# An antibody Fv against an archaeal CRM domain-containing protein

The target is a CRM domain-containing protein from Archaea.

Target sequence: MMKAPLHIIKYAKNRDLLVSLRIGKEGVTDSLIKELDAQLRSKNIIKLKANKQILASSEQRNTVFLDLANSTNSSLIFQRGNVAVYWRPK

Starting Fv, with heavy chain (HC) and light chain (LC) each numbered sequentially: VH: EVQLVESGGGLVQPGGSLRLSCAASGYNFRLYHVNWVRQAPGKGLEWVGRILPVISRTQYSGKFKGRFTISADTSKNTAYLQMNSLRAEDTAVYYCARIGSLLDVNREVWGQGTLVTVSS VL: DIQMTQSPSSLSASVGDRVTITCRSSQSLDNFNGRLYLEWYQQKPGKAPKLLIYKVSSLQSGVPSRFSGSGSGTDFTLTISSLQPEDFATYYCFQLLNNIITFGQGTKVEIK

All structures and binding outcomes here are computer predictions, not measurements.

## CDR-H1, CDR-H3 and the light-chain loops

The first candidate is HC L31R, in CDR-H1, where the leucine rests against target D30. The complex is predicted to hold together far more tightly than with the starting Fv. The arginine hydrogen-bonds to the backbone of target V28 and lies against target I33, although HC L102 and LC Y37 lose their hydrogen bonds to target D67. A long side chain with a hydrogen-donating tip probably suits this partly polar spot better than leucine. This becomes the working design.

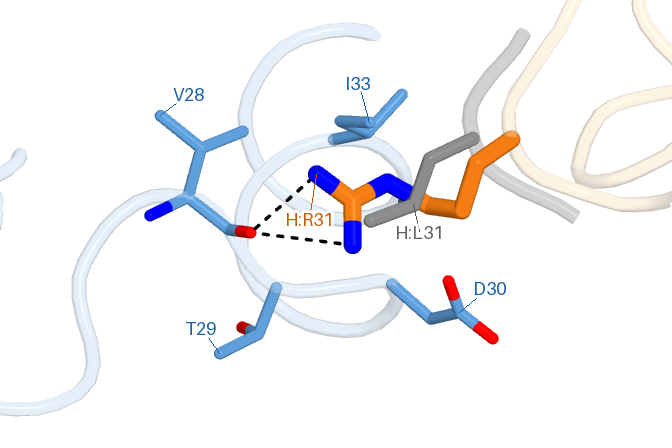
HC L31R beside target V28, T29, D30 and I33, with the old side chain gray, the new one orange and target residues blue. The close-ups each come from a single predicted structure, whose polar contacts are dashed; some don't hold up in repeat predictions, and the text doesn't count them.

HC L102Q/LC N98S changes a CDR-H3 leucine lying on target L66 and a CDR-L3 asparagine that grazes target M1. This variant is expected to bind much more weakly than the working design. HC Q102 still meets target L66, and LC S98 bonds to the backbone of target M1 and touches M2. However, the pose shifts, breaking the hydrogen bonds from HC R50 to target N70 and from LC N99 to target N73. Those losses may outweigh the new contacts.

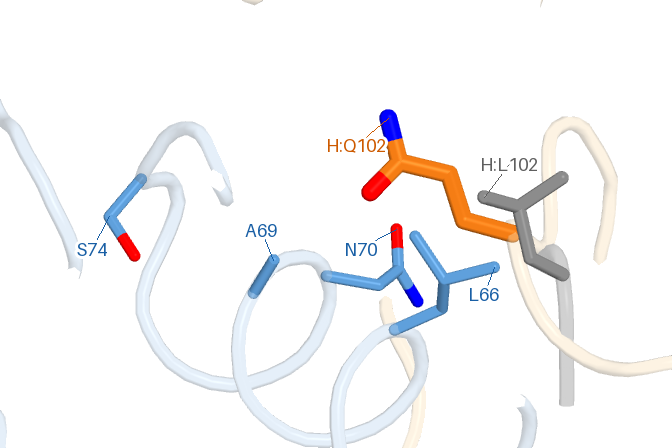
HC L102Q with target L66, A69, N70 and S74, the old binder overlaid on the new pose.

In LC Y37K/L97I, the CDR-L1 tyrosine sits against target L66 and N70, while the CDR-L3 leucine only brushes target M1. Predicted binding deteriorates sharply versus the working design. LC K37 finds no stable partner, and LC I97 remains marginal. Losing the ring's packing is the likelier cause, though the edits are not separated.

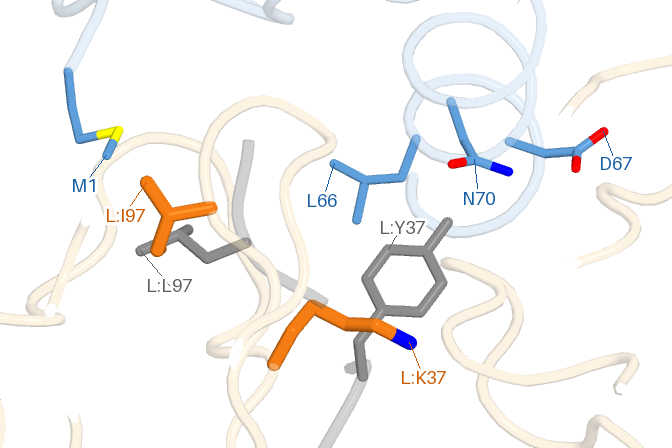
LC Y37K/L97I with target M1, L66, D67 and N70.

Next comes HC R31Y/LC N33F/LC L36K. HC R31 contacts target V28 and I33; in CDR-L1, LC N33 skims target N62, L66, L76 and Q79, and LC L36 leans on target L66. Together the edits greatly decrease computed affinity. The Fv docks differently, with HC Y31 at target N73, R88 and P89, LC F33 at target G27, I54 and L55, and LC K36 without a steady contact. The rearrangement obscures which edit is responsible.

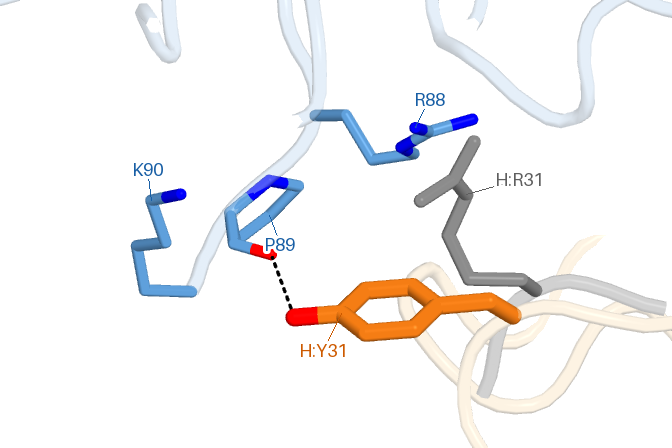
HC R31Y with target R88, P89 and K90, the old binder overlaid on the new pose.

## Around target L66, N70 and N73

HC H33N/R57E replaces a CDR-H1 histidine lying against target N70 and a CDR-H2 arginine that forms a salt bridge with target D37. That arginine also touches target T72 and N73, close to the like charges of target R41 and R88. Judged against the working design, the pair confers greatly diminished binding in the model. HC N33 scarcely reaches target N70, and HC E57 hydrogen-bonds to target S75. The pose shifts, costing HC V54 and I55 packing on the helix that carries target D30, I33 and K34, which plausibly explains the drop.

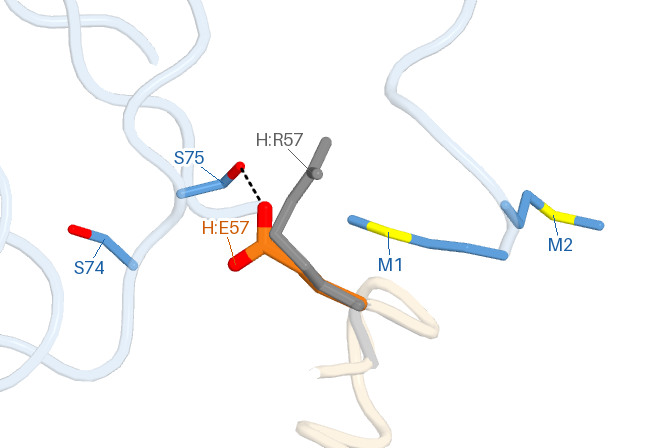
HC R57E with target M1, M2, S74 and S75, the old binder overlaid on the new pose.

HC R31Y/R57I/L103I alters the arginine at target V28 and I33, the arginine paired with target D37, and a CDR-H3 leucine resting on target D67. The modelled complex is far less tight than the working design's. No reliable pose emerges, so contacts cannot explain the result. HC R31Y is a suspect, since it also features in the candidate that docks differently.

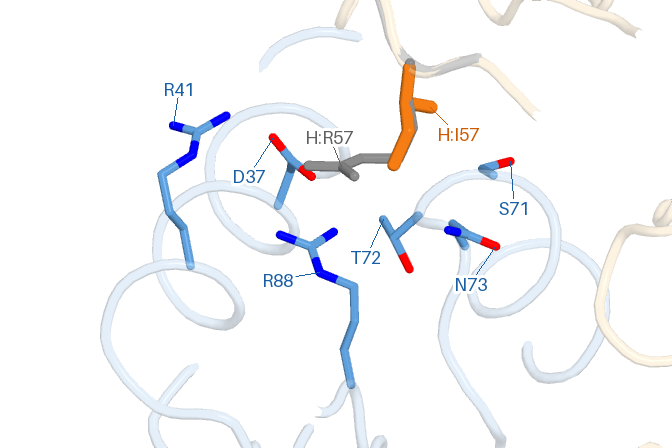
HC R57I with target D37, R41, S71, T72, N73 and R88, the variant overlaid on the earlier design's pose.

LC L36E/N99H edits the leucine on target L66 and a CDR-L3 asparagine that hydrogen-bonds to target N73. The variant is expected to show stronger binding than the working design. LC E36 keeps the contact with target L66, while LC H99 lies against target N73 and bonds to the backbone of S74. Hydrogen bonds also appear from HC R31 to target S71 and from LC N98 to the backbone of target M1. Histidine may fit this loop by combining a flat ring with polar atoms, but its share is not isolated. Both edits are carried forward.

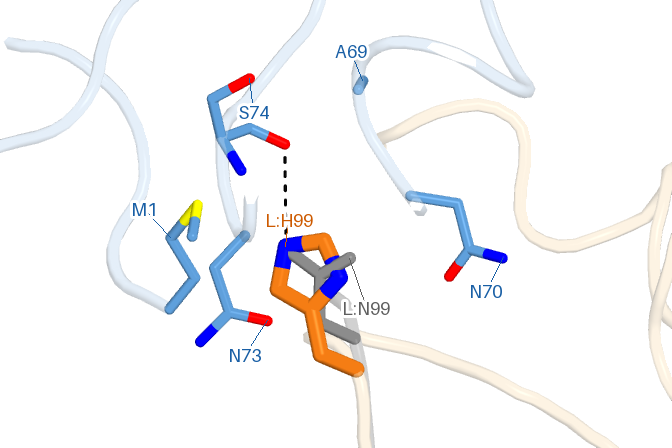
LC N99H with target M1, A69, N70, N73 and S74.

LC N33M replaces an asparagine in faint contact with target N62 and L66. Predicted binding holds about steady. Methionine settles against target L66 and A69, but extra packing here apparently adds little, and the edit is not kept.

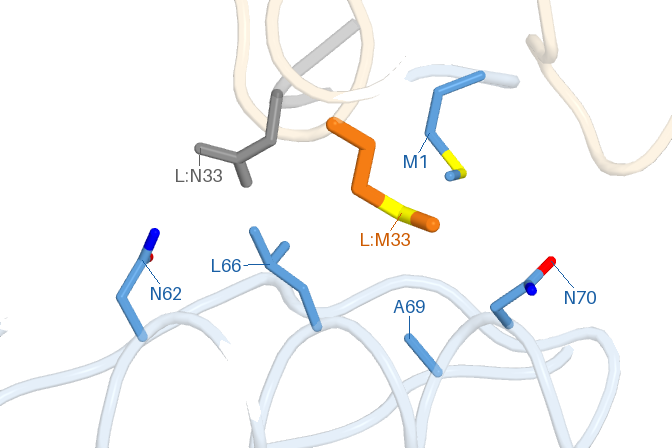
LC N33M with target M1, N62, L66, A69 and N70.

HC R57I/HC L103I/LC G34A revisits the arginine paired with target D37 and the leucine on target D67, and adds a CDR-L1 glycine with no lasting contact. The change increases the Fv's predicted affinity. HC I57 retains packing on target T72 and N73, HC I103 reaches target V64 as well as D67, and LC A34 stays out of contact. Relief from repulsion by target R41 and R88 may offset the lost salt bridge, and the added packing may help. All three enter the working design. The result also strengthens suspicion of HC R31Y in the earlier heavy-chain triple, although the background differs.

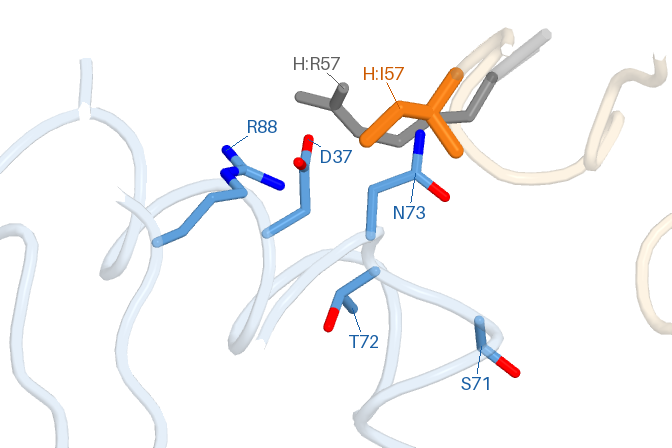
HC R57I with target D37, S71, T72, N73 and R88.

HC I57D/LC Y37H swaps the isoleucine on target T72 and N73 and the tyrosine on target N70. Against the working design, it confers much poorer predicted binding. HC D57 hydrogen-bonds to target N73, but LC H37 makes no steady contact, and target N70 also loses HC H33 and R50. Disruption around that asparagine is a likely cause, and an acid near target D37 may add repulsion.

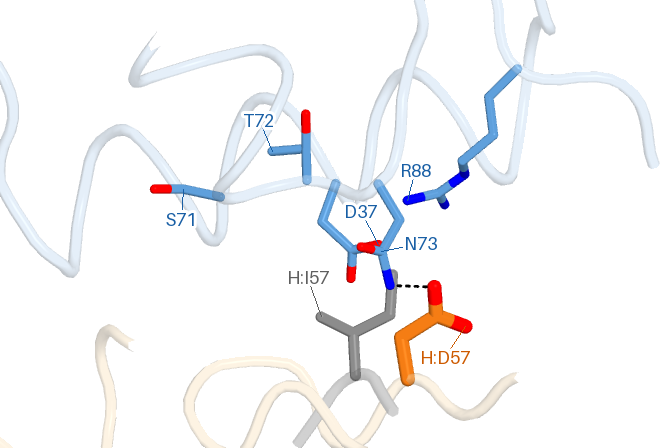
HC I57D with target D37, S71, T72, N73 and R88.

## The target's N-terminus and the CDR-H2 patch

LC F32R replaces a CDR-L1 phenylalanine lying on target M1 and K3. The complex is predicted to be about as tight as before. The arginine rests on target N62 instead, perhaps trading one modest contact for another. The working design keeps phenylalanine.

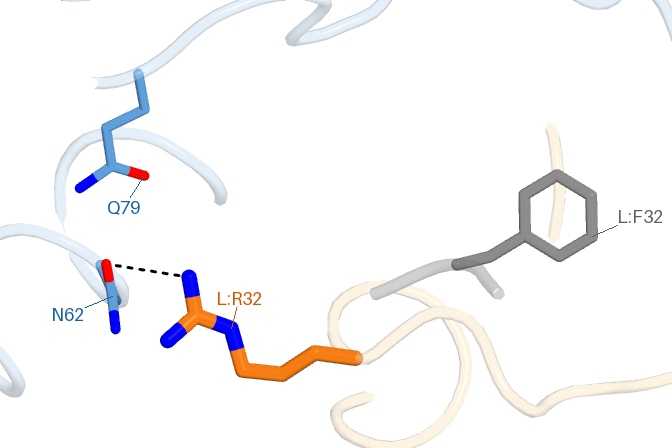
LC F32R with target N62 and Q79, the old binder overlaid on the new pose.

HC R50Q edits the CDR-H2 arginine that hydrogen-bonds to both the side chain and the backbone of target N70. Far weaker binding is expected than for the working design. Glutamine makes neither bond and only grazes target N73, and HC R30 loses its packing on target D30. The shorter, neutral side chain probably cannot match arginine's reach and array of donors.

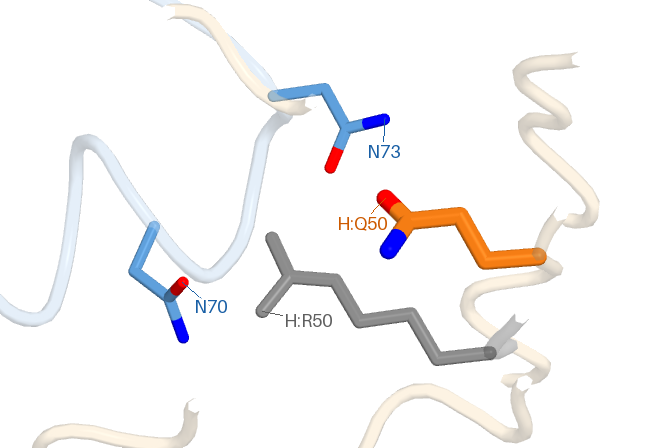
HC R50Q with target N70 and N73.

HC I55L changes a CDR-H2 isoleucine nestled among target I33, K34, D37 and T72. Modelled binding deteriorates versus the working design. Leucine touches the same residues, but HC V54 leaves target I33, HC R50 loses its bond to the backbone of target N70, and the HC T58 backbone loses its bond to target N73. Isoleucine's branching seems to help seat the surrounding loop.

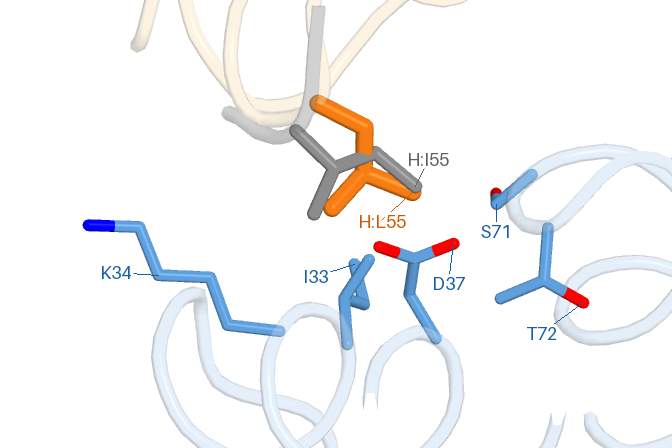
HC I55L with target I33, K34, D37, S71 and T72.

LC L97F enlarges the leucine that brushes target M1. The edit leaves computed affinity essentially unaltered. The ring finds no stable contact, suggesting that this position contributes little, and leucine stays.

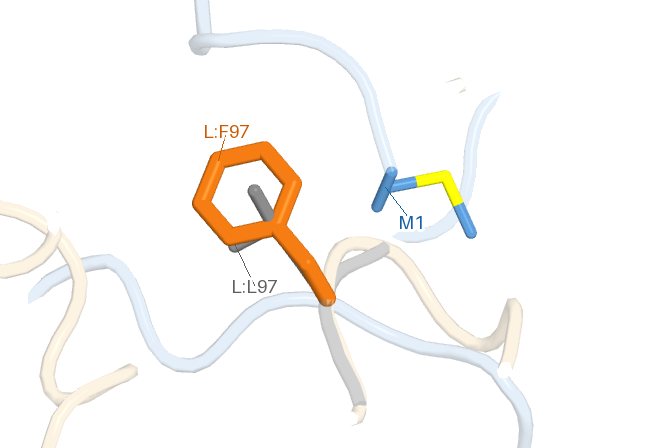
LC L97F with target M1.

HC I55H/LC N33Y/LC H99V changes the isoleucine among target I33, K34, D37 and T72, the asparagine now resting on target L66, and the histidine at target N73 and S74. Relative to the working design, it confers greatly reduced predicted binding. The model cannot place the Fv with confidence, leaving no contacts to interpret. The sensitivity of HC I55 and valine's lack of a hydrogen-bonding side chain are both possible causes.

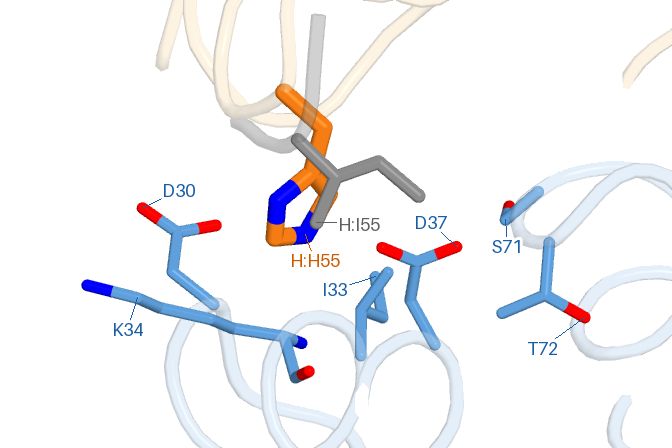
HC I55H with target D30, I33, K34, D37, S71 and T72.

HC R31T/HC I57R/LC H99N replaces an arginine that now touches target I33, bonds to S71 and forms a salt bridge with D67. It also restores the starting residues at two positions facing target T72 to S74. The complex is predicted to be less tight than the working design's. HC T31 lies on target D30 and I33, HC R57 regains target D37 while approaching the like charge of R88, and LC N99 bonds to target N73. New hydrogen bonds from HC N28 to target D30 and HC S101 to target D67 apparently fail to make up for the missing HC R31 and for contacts lost by HC R50, I55 and T58.

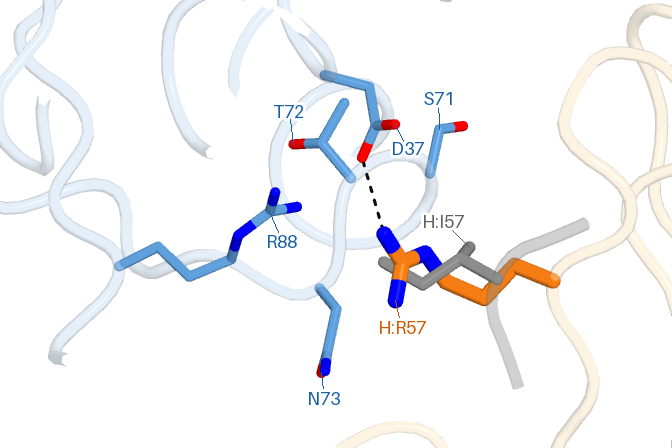
HC I57R with target D37, S71, T72, N73 and R88.

HC T58W edits a CDR-H2 threonine whose backbone hydrogen-bonds to target N73. The variant is expected to bind on par with the working design. That bond survives, presumably because it needs no particular side chain. HC R50 loses its bond to the backbone of target N70 and LC F32 leaves target K3, without evident cost. The edit is not kept.

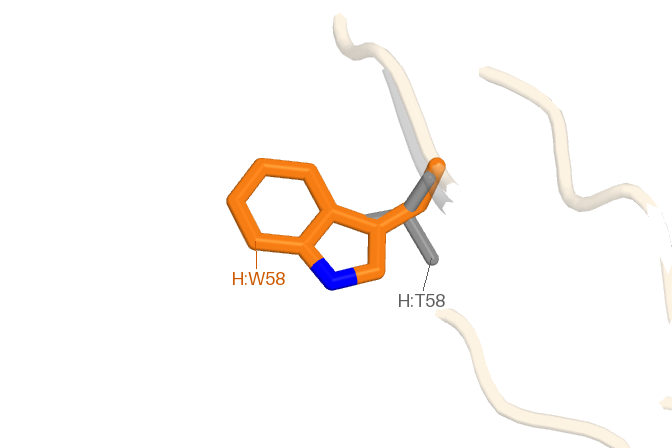
HC T58W, with no target residue close enough to be drawn.

## The whole interface

The best design overall carries HC L31R/R57I/L103I and LC G34A/L36E/N99H. It is predicted to bind far better than the starting Fv, with a confidently modelled interface.

Final sequence: VH: EVQLVESGGGLVQPGGSLRLSCAASGYNFRRYHVNWVRQAPGKGLEWVGRILPVISITQYSGKFKGRFTISADTSKNTAYLQMNSLRAEDTAVYYCARIGSLIDVNREVWGQGTLVTVSS VL: DIQMTQSPSSLSASVGDRVTITCRSSQSLDNFNAREYLEWYQQKPGKAPKLLIYKVSSLQSGVPSRFSGSGSGTDFTLTISSLQPEDFATYYCFQLLNHIITFGQGTKVEIK

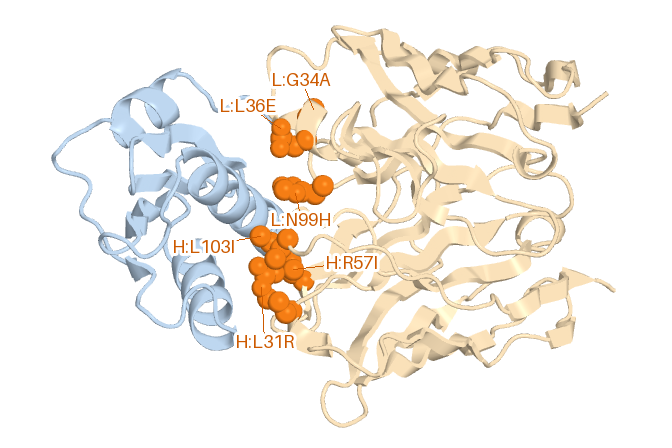
The final complex, with the target pale blue, the binder pale orange and side chains that differ from the start as orange spheres.

The predictions favor long hydrogen-bond donors at two positions, each supported by a single edit: HC R31, which spans target I33, D67 and S71, and HC R50, which holds target N70. They also favor isoleucine at HC 55, against the helix bearing target I33, K34 and D37, where even leucine falls short.

Evidence from combined edits is less direct. It favors the rings of HC H33 and LC Y37 around target N70, nonpolar HC L102 and I103 along target V64, L66 and D67, and uncharged HC I57 together with LC H99 around target T72 to S74. LC 32, 33 and 97 and HC 58 each tolerate the one replacement tried alone, without predicted gain.

The predictions argue against shortening the side chains around target N70 or reshaping HC I55. More tentatively, they disfavor tyrosine at HC 31 and an acid at HC 57. New contacts that come with a displaced pose do not pay off in these models.